Q: The target is a helix-turn-helix protein from Streptosporangiaceae: MPPVETVRHNGPSIRAWRRARGLTITALSKQIEITPSYLSKVERESKTSLSLALACRLASHLKVDLEVLLREKPAVQKKVIANGP

The starting nanobody, numbered sequentially along its chain, is: QVQLVESGGGLVQAGGSLRLSCAVSGRTTSNDDYGWFRQAPGKEREFVAGILMRFEITYVADSAKGRFTISRDNAKNSVYLQMDSLKPEDTALYYCAAAKYVKFSRLKLPSAYDYWGQGTQVTVSS

This is the structural model for those sequences.
């Protein structure tokens, strides 16, 4: 079975943007078709990841870029020498 | 400052499989983003699959969903496109592309990518 694509969300960012748009937890959860309890867990990060599909719906309804609502993986810089001329 | 070299193309019968490789060199990070695009004669370059390393997202175009898989092997400094259940309409020149950062909203756009390979030809016979 292929796994469902998930992303590491930023709960505080989701909460901040929801409040900036003047939306209650109840109102936003209804728009994106989840329970208010689930959205509360997402914002408080007691739920630690979201499906990509749900994260995209959040970004659309909050009118922000997807990445604003995500946490990124730390980068490691690396120099790679090509096999070539 | 990033070089990309594709390989693994060729002639294959419909229903067959190929694995394309993209050797990555130069100044890279573990969070660089990659895409595969393709271009058939007389057509515009179109998105096939992308891998956004910073946010650990993979995405495959609808025409290839369920048949193609993109992956990154940091240890081998390579990006792969596994192509299964190939169809004649998959015939095209396949390009590997890279950027330091690609917004998800621009994932399918060639202009979102700064570095490009020369391409590898895939021909699917019926």
């Amino acid at each position: 079975m292929p796994p469902v694509e998930t992303v590491r969300h930023n709960g505080p960012s989701i909460r901040a943007w929801r409040r900036a748009r003047g939306l209650t937890i109840t109102a936003l959860s209804k728009q994106i078709e989840i329970t208010p309890s689930y959205l509360s867990k997402v914002e408080r990060e007691s739920k630690t990841s979201l499906s990509l599909a749900l994260a995209c719906r959040l970004a659309s309804h909050l009118k922000v870029d997807l990445e604003v609502l995500l946490r990124e993986k730390p980068a490691v810089q690396k120099k790679v020498i090509a096999n070539g001329p | 400052q990033v070089q990309l070299v594709e390989s693994g193309g060729g002639l294959v019968q419909a229903g067959g499989s190929l694995r394309l490789s993209c050797a990555v060199s130069g100044r890279t990070t573990s969070n660089d983003d990659y895409g595969w695009f393709r271009q058939a004669p007389g057509k515009e370059r179109e998105f096939v699959a992308g891998i956004l390393m910073r946010f650990e997202i993979t995405y495959v175009a609808d025409s290839a969903k369920g048949r193609f898989t993109i992956s990154r092997d940091n240890a081998k400094n390579s990006v792969y496109l596994q192509m299964d259940s190939l169809k004649p309409e998959d015939t095209a020149l396949y390009y590997c592309a890279a950027a330091k950062y690609v917004k998800f909203s621009r994932l399918k756009l060639p202009s979102a990518y700064d570095y490009w390979g020369q391409g590898t030809q895939v021909t699917v016979s019926s």

A: Every structure and every effect on binding described here comes from computation rather than experiment.

Q: With the starting design as the template, what do T28V in CDR1 and V102T in CDR3 do?

A: This mutant is expected to be a weaker binder. The binder's T28 makes a backbone hydrogen bond with target K78, and V102 grazes target E67; neither replacement keeps a steady contact. The nanobody repositions, bringing its E44 against target V80 and letting its Y101 hydrogen-bond to target E5, apparently without making up the loss.

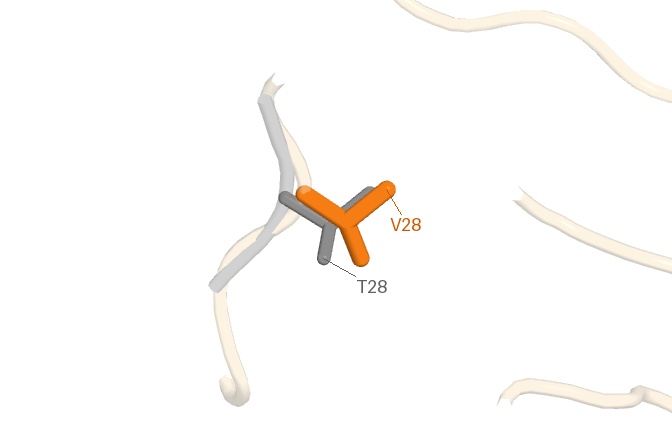
T28V with the old binder overlaid on the new pose, the old side chain gray and the new one orange; target residues, blue in these close-ups, are too distant to appear. Only one of the repeated predictions is pictured each time, with dashes for its possible hydrogen bonds; some don't hold up in repeat predictions, and the text doesn't count them.

Q: What about T28S with Y101H in CDR3?

A: The pair is predicted to diminish binding. The backbone bond to target K78 goes again, as does Y101's light contact with target E67, and the binder sits differently. Serine keeps threonine's hydroxyl and valine its branching, so position 28 may need both, though neither substitution is tested alone.

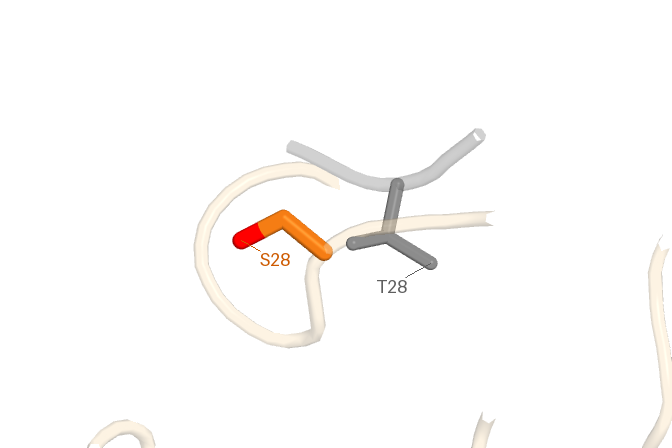
T28S, with no target residue near enough to draw.

Q: How does R54I in CDR2 fare?

A: It is predicted to be very harmful. The binder's R54 lies against target E72, forms a salt bridge with it, and shares a backbone hydrogen bond with target K73. With isoleucine, the complex cannot be placed reliably. A short hydrocarbon cannot pair with a carboxylate, which suggests the salt bridge matters.

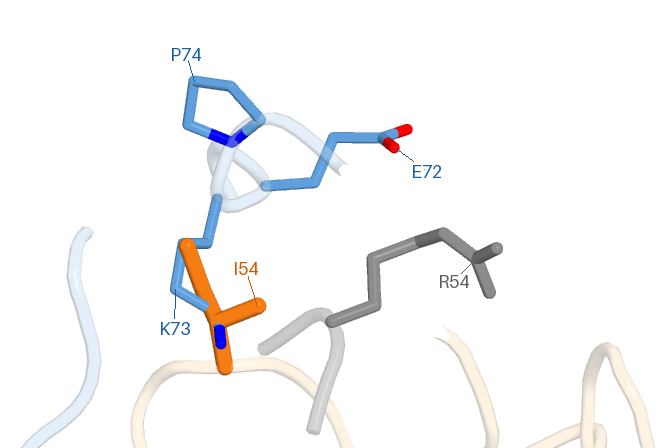
R54I beside target E72, K73 and P74.

Q: And G26P in CDR1 together with I57H in CDR2?

A: The modelled interaction stays about as strong. Proline, which has no backbone NH, loses G26's backbone bond with target V80. Histidine trades I57's contacts with target V7 and L52 for target C56, and in the altered pose the binder's Y101 hydrogen-bonds to target E5. Gains and losses may cancel, and the template stays.

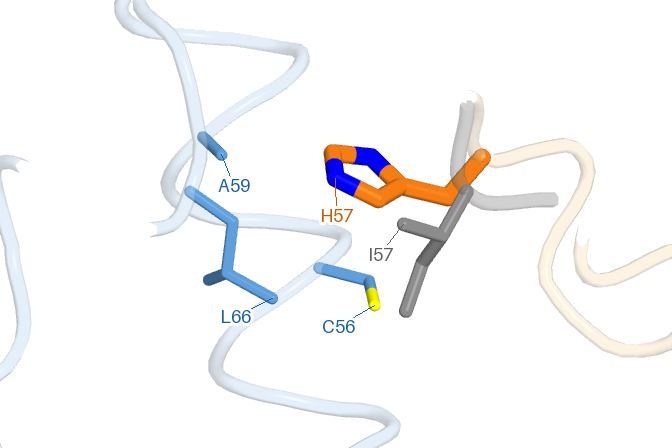
I57H near target C56, A59 and L66.

Q: What happens with K103Y in CDR3?

A: It is predicted to be harmless, but brings no gain and is not kept. The binder's K103 forms a salt bridge with target D65, whereas tyrosine rests against target E5 as the nanobody moves. That bridge seems replaceable, at least in this template.

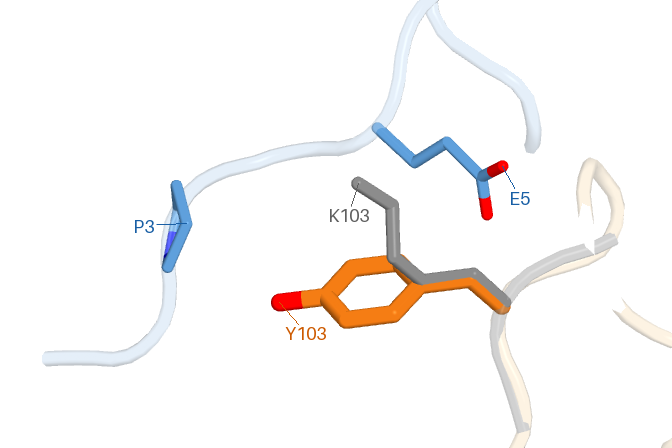
K103Y with target P3 and E5.

Q: What do M53G and E56G do to CDR2?

A: The mutant is expected to be a much weaker binder. M53 brushes target K73 and E56 lies against it, but with two glycines no dependable binding arrangement emerges. Besides removing those side chains, the substitutions may make the loop too flexible.

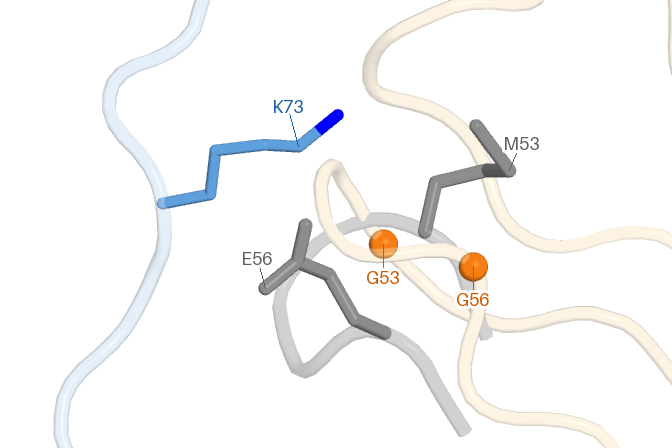
M53G and E56G next to target K73.

Q: How about F55W in the same loop?

A: It is predicted to boost binding, and this mutant becomes the template. Tryptophan touches the same target residues as phenylalanine: E67, L70, R71 and E72. Its larger ring plausibly covers more of the leucine and the nonpolar stems of the charged side chains. The binder also settles differently, bringing its Y59 against target L52.

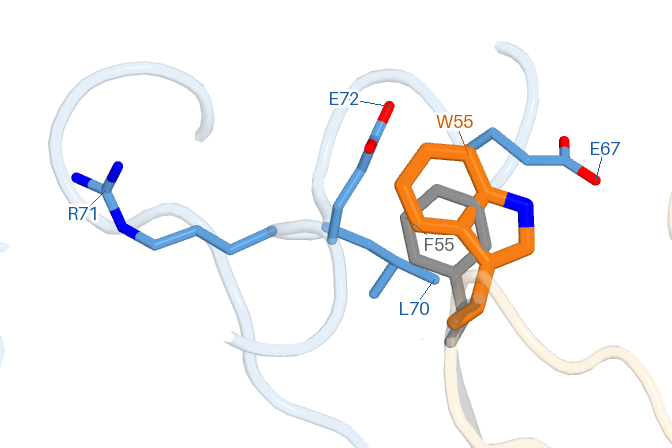
F55W among target E67, L70, R71 and E72.

Q: What comes of R54Y with E56T?

A: The modelled interaction gets much weaker. Tyrosine contacts and hydrogen-bonds to target E72, but lacks R54's salt bridge and its backbone bond with target K73. In this template, E56 forms a salt bridge with target R8 and leans on K73; threonine only skims target T6 and K73. The binder moves, and its S30 and N31 lose hydrogen bonds to K73. Losing two charge pairs probably contributes.

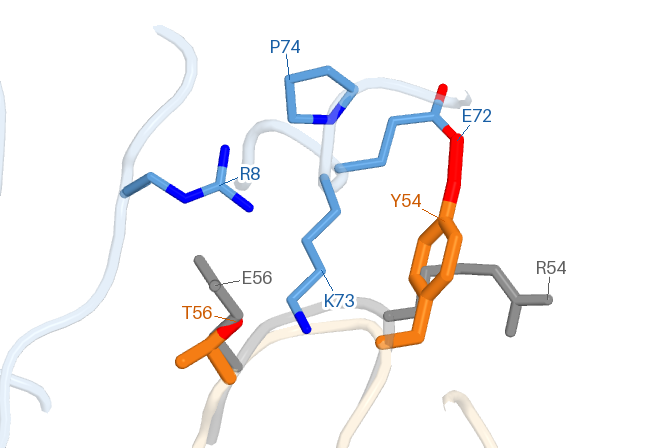
R54Y and E56T with target R8, E72, K73 and P74.

Q: And W55Q combined with F104L in CDR3?

A: Together they are predicted to be very harmful, leaving the binder's placement uncertain. In the template, W55 covers target E67 and L70 through E72, while F104 nestles against target L52, C56 and L66 and makes a backbone hydrogen bond to E67. Removing both rings likely sacrifices much nonpolar contact, though the blame cannot be divided.

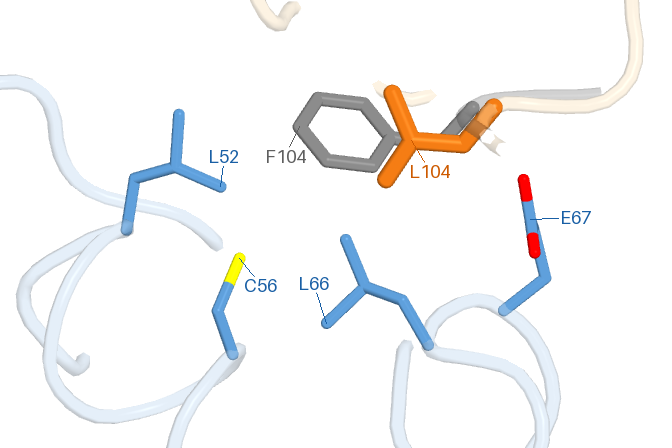
F104L beside target L52, C56, L66 and E67.

Q: What if F104L comes with E56R instead?

A: This mutant is also expected to be a far weaker binder, with no trustworthy model of the complex. Arginine replaces an acid that pairs with target R8 and touches target K73, so it may be repelled by both. Leucine also offers target L52, C56 and L66 less surface. Either substitution could be responsible.

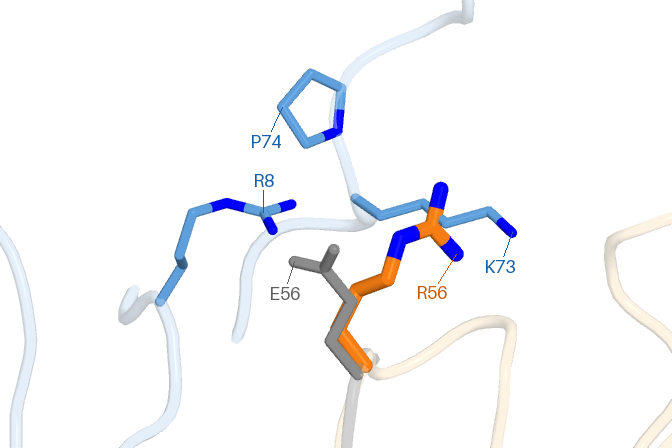
E56R near target R8, K73 and P74.

Q: What is the effect of I57K plus V102T?

A: They are predicted to diminish binding sharply, and no convincing bound arrangement is found. Lysine brings a charge to where I57 meets the nonpolar target residues V7 and L52. That seems likelier to matter than disturbing V102's faint contact with target E67, but the pair does not separate them.

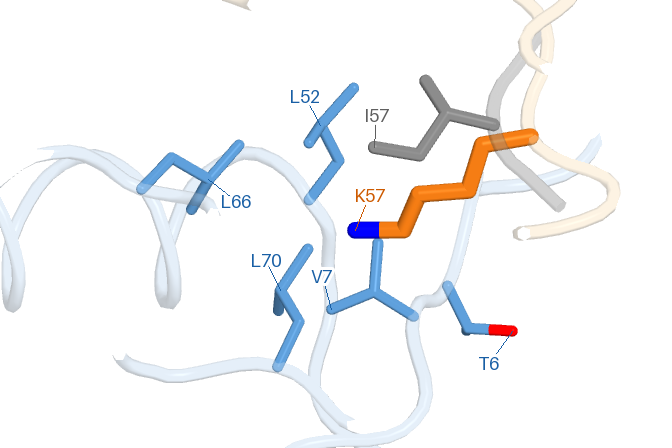
I57K with target T6, V7, L52, L66 and L70.

Q: How do E56Q and T58F in CDR2 turn out?

A: The modelled interaction gets stronger, and both are carried into the template. Glutamine stays against target K73 but gives up the salt bridge with target R8. Where T58 only grazes target E5 and L52, F58 makes a backbone hydrogen bond with E5. That bond does not use the ring, so phenylalanine may help by positioning the chain, although neither substitution can take sole credit. The gain comes despite the binder's S30 and N31 losing hydrogen bonds to K73, and its K103 losing some close contact with target D65.

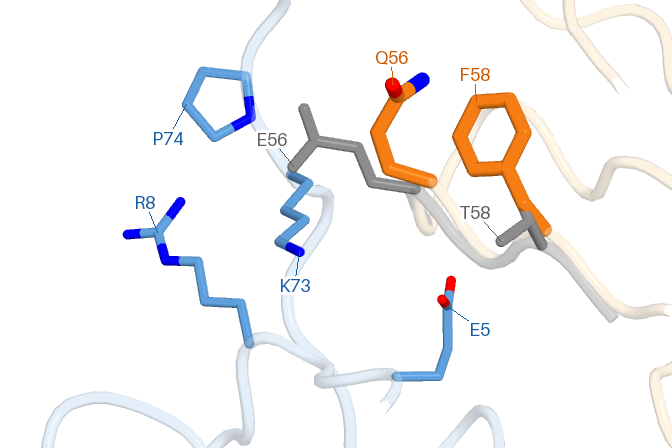
E56Q and T58F with target E5, R8, K73 and P74.

Q: What about Q56Y with K103R?

A: The pair is predicted to be very harmful. Tyrosine still lies against target K73, and arginine keeps the salt bridge with target D65. The nanobody changes position, but these contacts do not explain the drop.

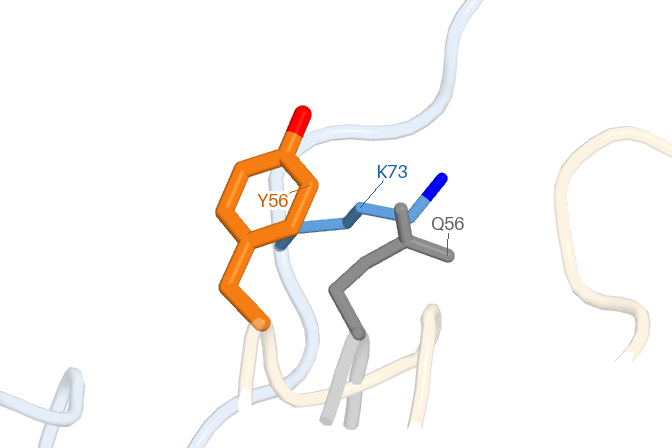
Q56Y beside target K73.

Q: And R54P with F104H?

A: A much weaker binder is expected, with no reliable placement on the target. Proline cannot form R54's salt bridge with target E72, and it constrains a backbone that hydrogen-bonds to target K73. Histidine puts a smaller, more polar ring where F104 meets target L52, C56 and L66. Both could contribute.

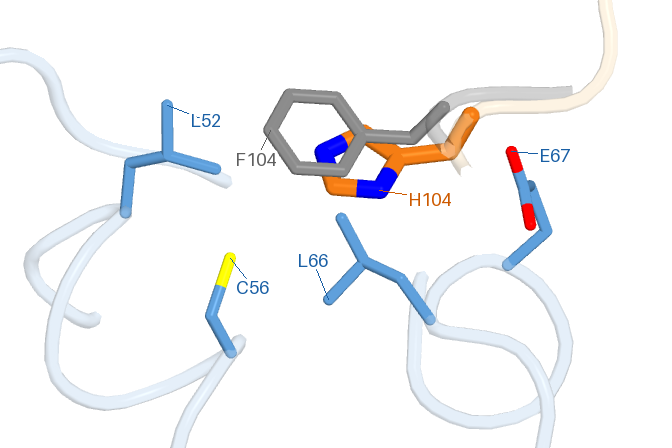
F104H near target L52, C56, L66 and E67.

Q: What does F104I do alone?

A: It is predicted to diminish binding. Isoleucine keeps the backbone bond to target E67 and rests against L66 and E67, but in the adjusted pose it no longer reaches target L52 or C56. Being nonpolar is apparently not enough: this patch seems to suit phenylalanine's reach and flat shape.

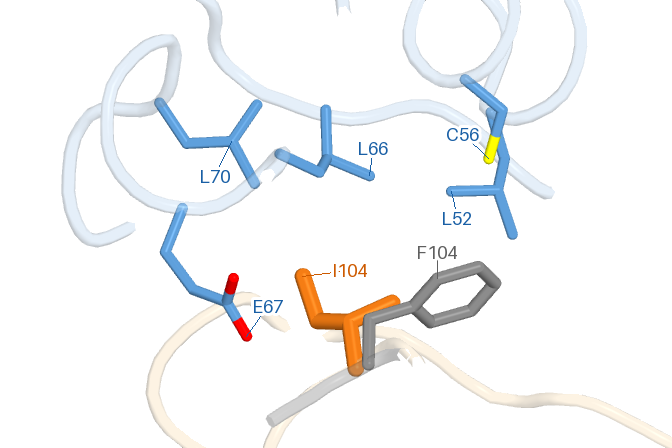
F104I with target L52, C56, L66, E67 and L70.

Q: What happens with W55F and F58T, which restore two starting residues?

A: The modelled interaction gets far weaker. F55 touches the same target residues as tryptophan, with a smaller ring, while T58 loses the backbone bond to target E5 and only brushes E5 and L52 as the binder shifts. This fits the earlier benefit of tryptophan and suggests that Q56 alone cannot sustain the template's advantage.

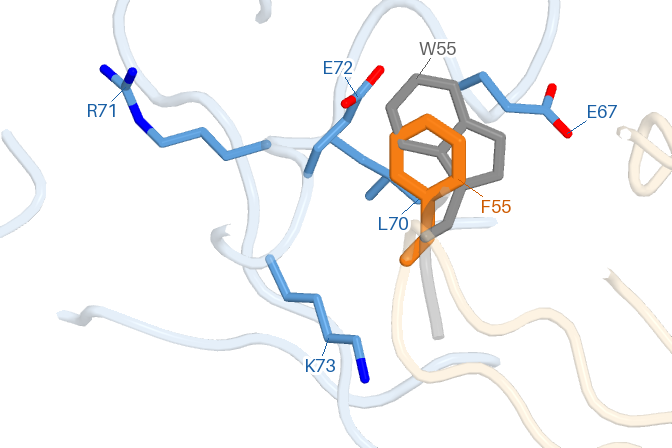
W55F with target E67, L70, R71, E72 and K73.

Q: How does I57Y fare?

A: It is predicted to be very harmful. Tyrosine keeps target L52 but loses V7, and the interface rearranges. The binder's Y59 leaves L52, its F104 gives up target C56 for V7 and E67, and its K103 also meets E67. Tyrosine may be too bulky here; the smaller histidine is tolerated, though alongside G26P in an earlier template.

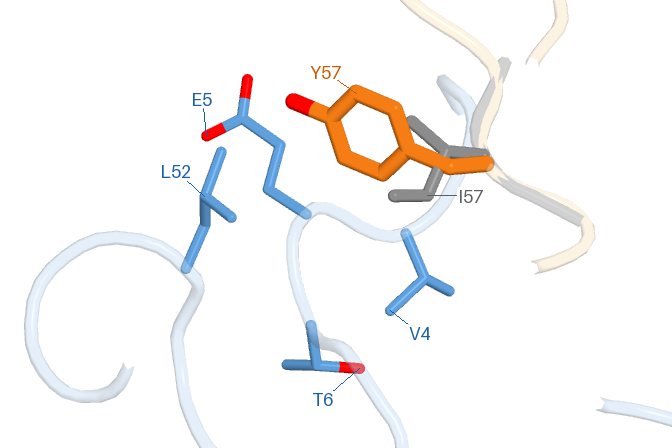
I57Y near target V4, E5, T6 and L52.

Q: And Q56V?

A: This mutant is expected to be a weaker binder. Valine still touches target K73, so the contacts offer no clear explanation. A long side chain with an amide tip may suit the lysine's surroundings better than a short, branched one.

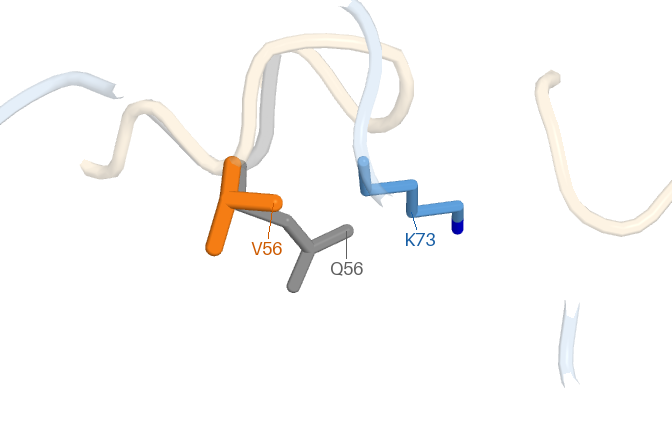
Q56V next to target K73.

Q: What does R54Y do by itself?

A: It is predicted to diminish binding greatly. Tyrosine contacts and hydrogen-bonds to target E72, but the salt bridge and the backbone bond with target K73 disappear. Added contact between the binder's K103 and target D65 does not compensate. As with isoleucine, a neutral side chain seems a poor substitute for arginine.

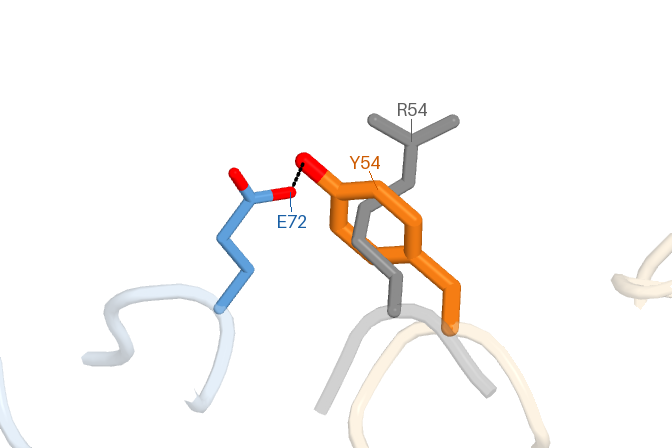
R54Y beside target E72.

Q: Which design is best overall?

A: The template carrying F55W, E56Q and T58F. It is expected to be a much stronger binder than the starting design, and its interface is modelled with confidence. Its sequence is: QVQLVESGGGLVQAGGSLRLSCAVSGRTTSNDDYGWFRQAPGKEREFVAGILMRWQIFYVADSAKGRFTISRDNAKNSVYLQMDSLKPEDTALYYCAAAKYVKFSRLKLPSAYDYWGQGTQVTVSS

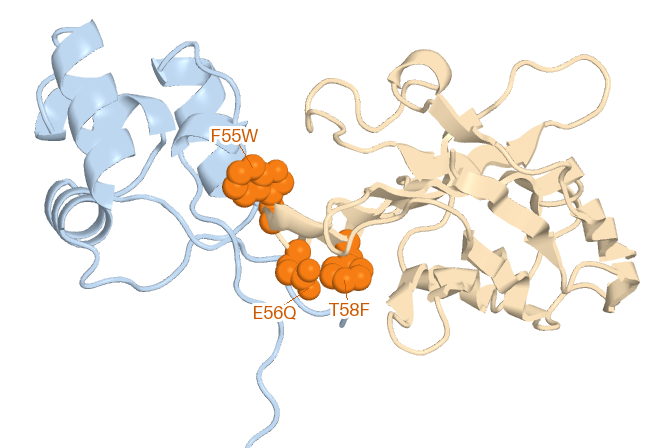
The whole final complex, with the target pale blue, the binder pale orange and the side chains that differ from the start as orange spheres.

Q: What does this target want from a binder?

A: The predictions favor an interface carried by CDR2 and by F104 in CDR3. They favor arginine at binder position 54 to pair with target E72, tryptophan at 55 to cover target E67 and L70 through E72, and phenylalanine at 104 to span target L52, C56 and L66. Isoleucine at 57 suits target V7 and L52, with the binder's Y59 also against L52. Glutamine at 56, beside target K73, and phenylalanine at 58, bonded through its backbone to target E5, are favored as a pair. The binder's K103 pairs with target D65, though tyrosine is tolerated there in the starting design.

The predictions argue against removing the charge at 54, shrinking the rings at 55 or 104, and placing tyrosine at 57 or valine at 56. On evidence from paired substitutions only, they also discourage lysine at 57, arginine at 56, and glycines at 53 and 56.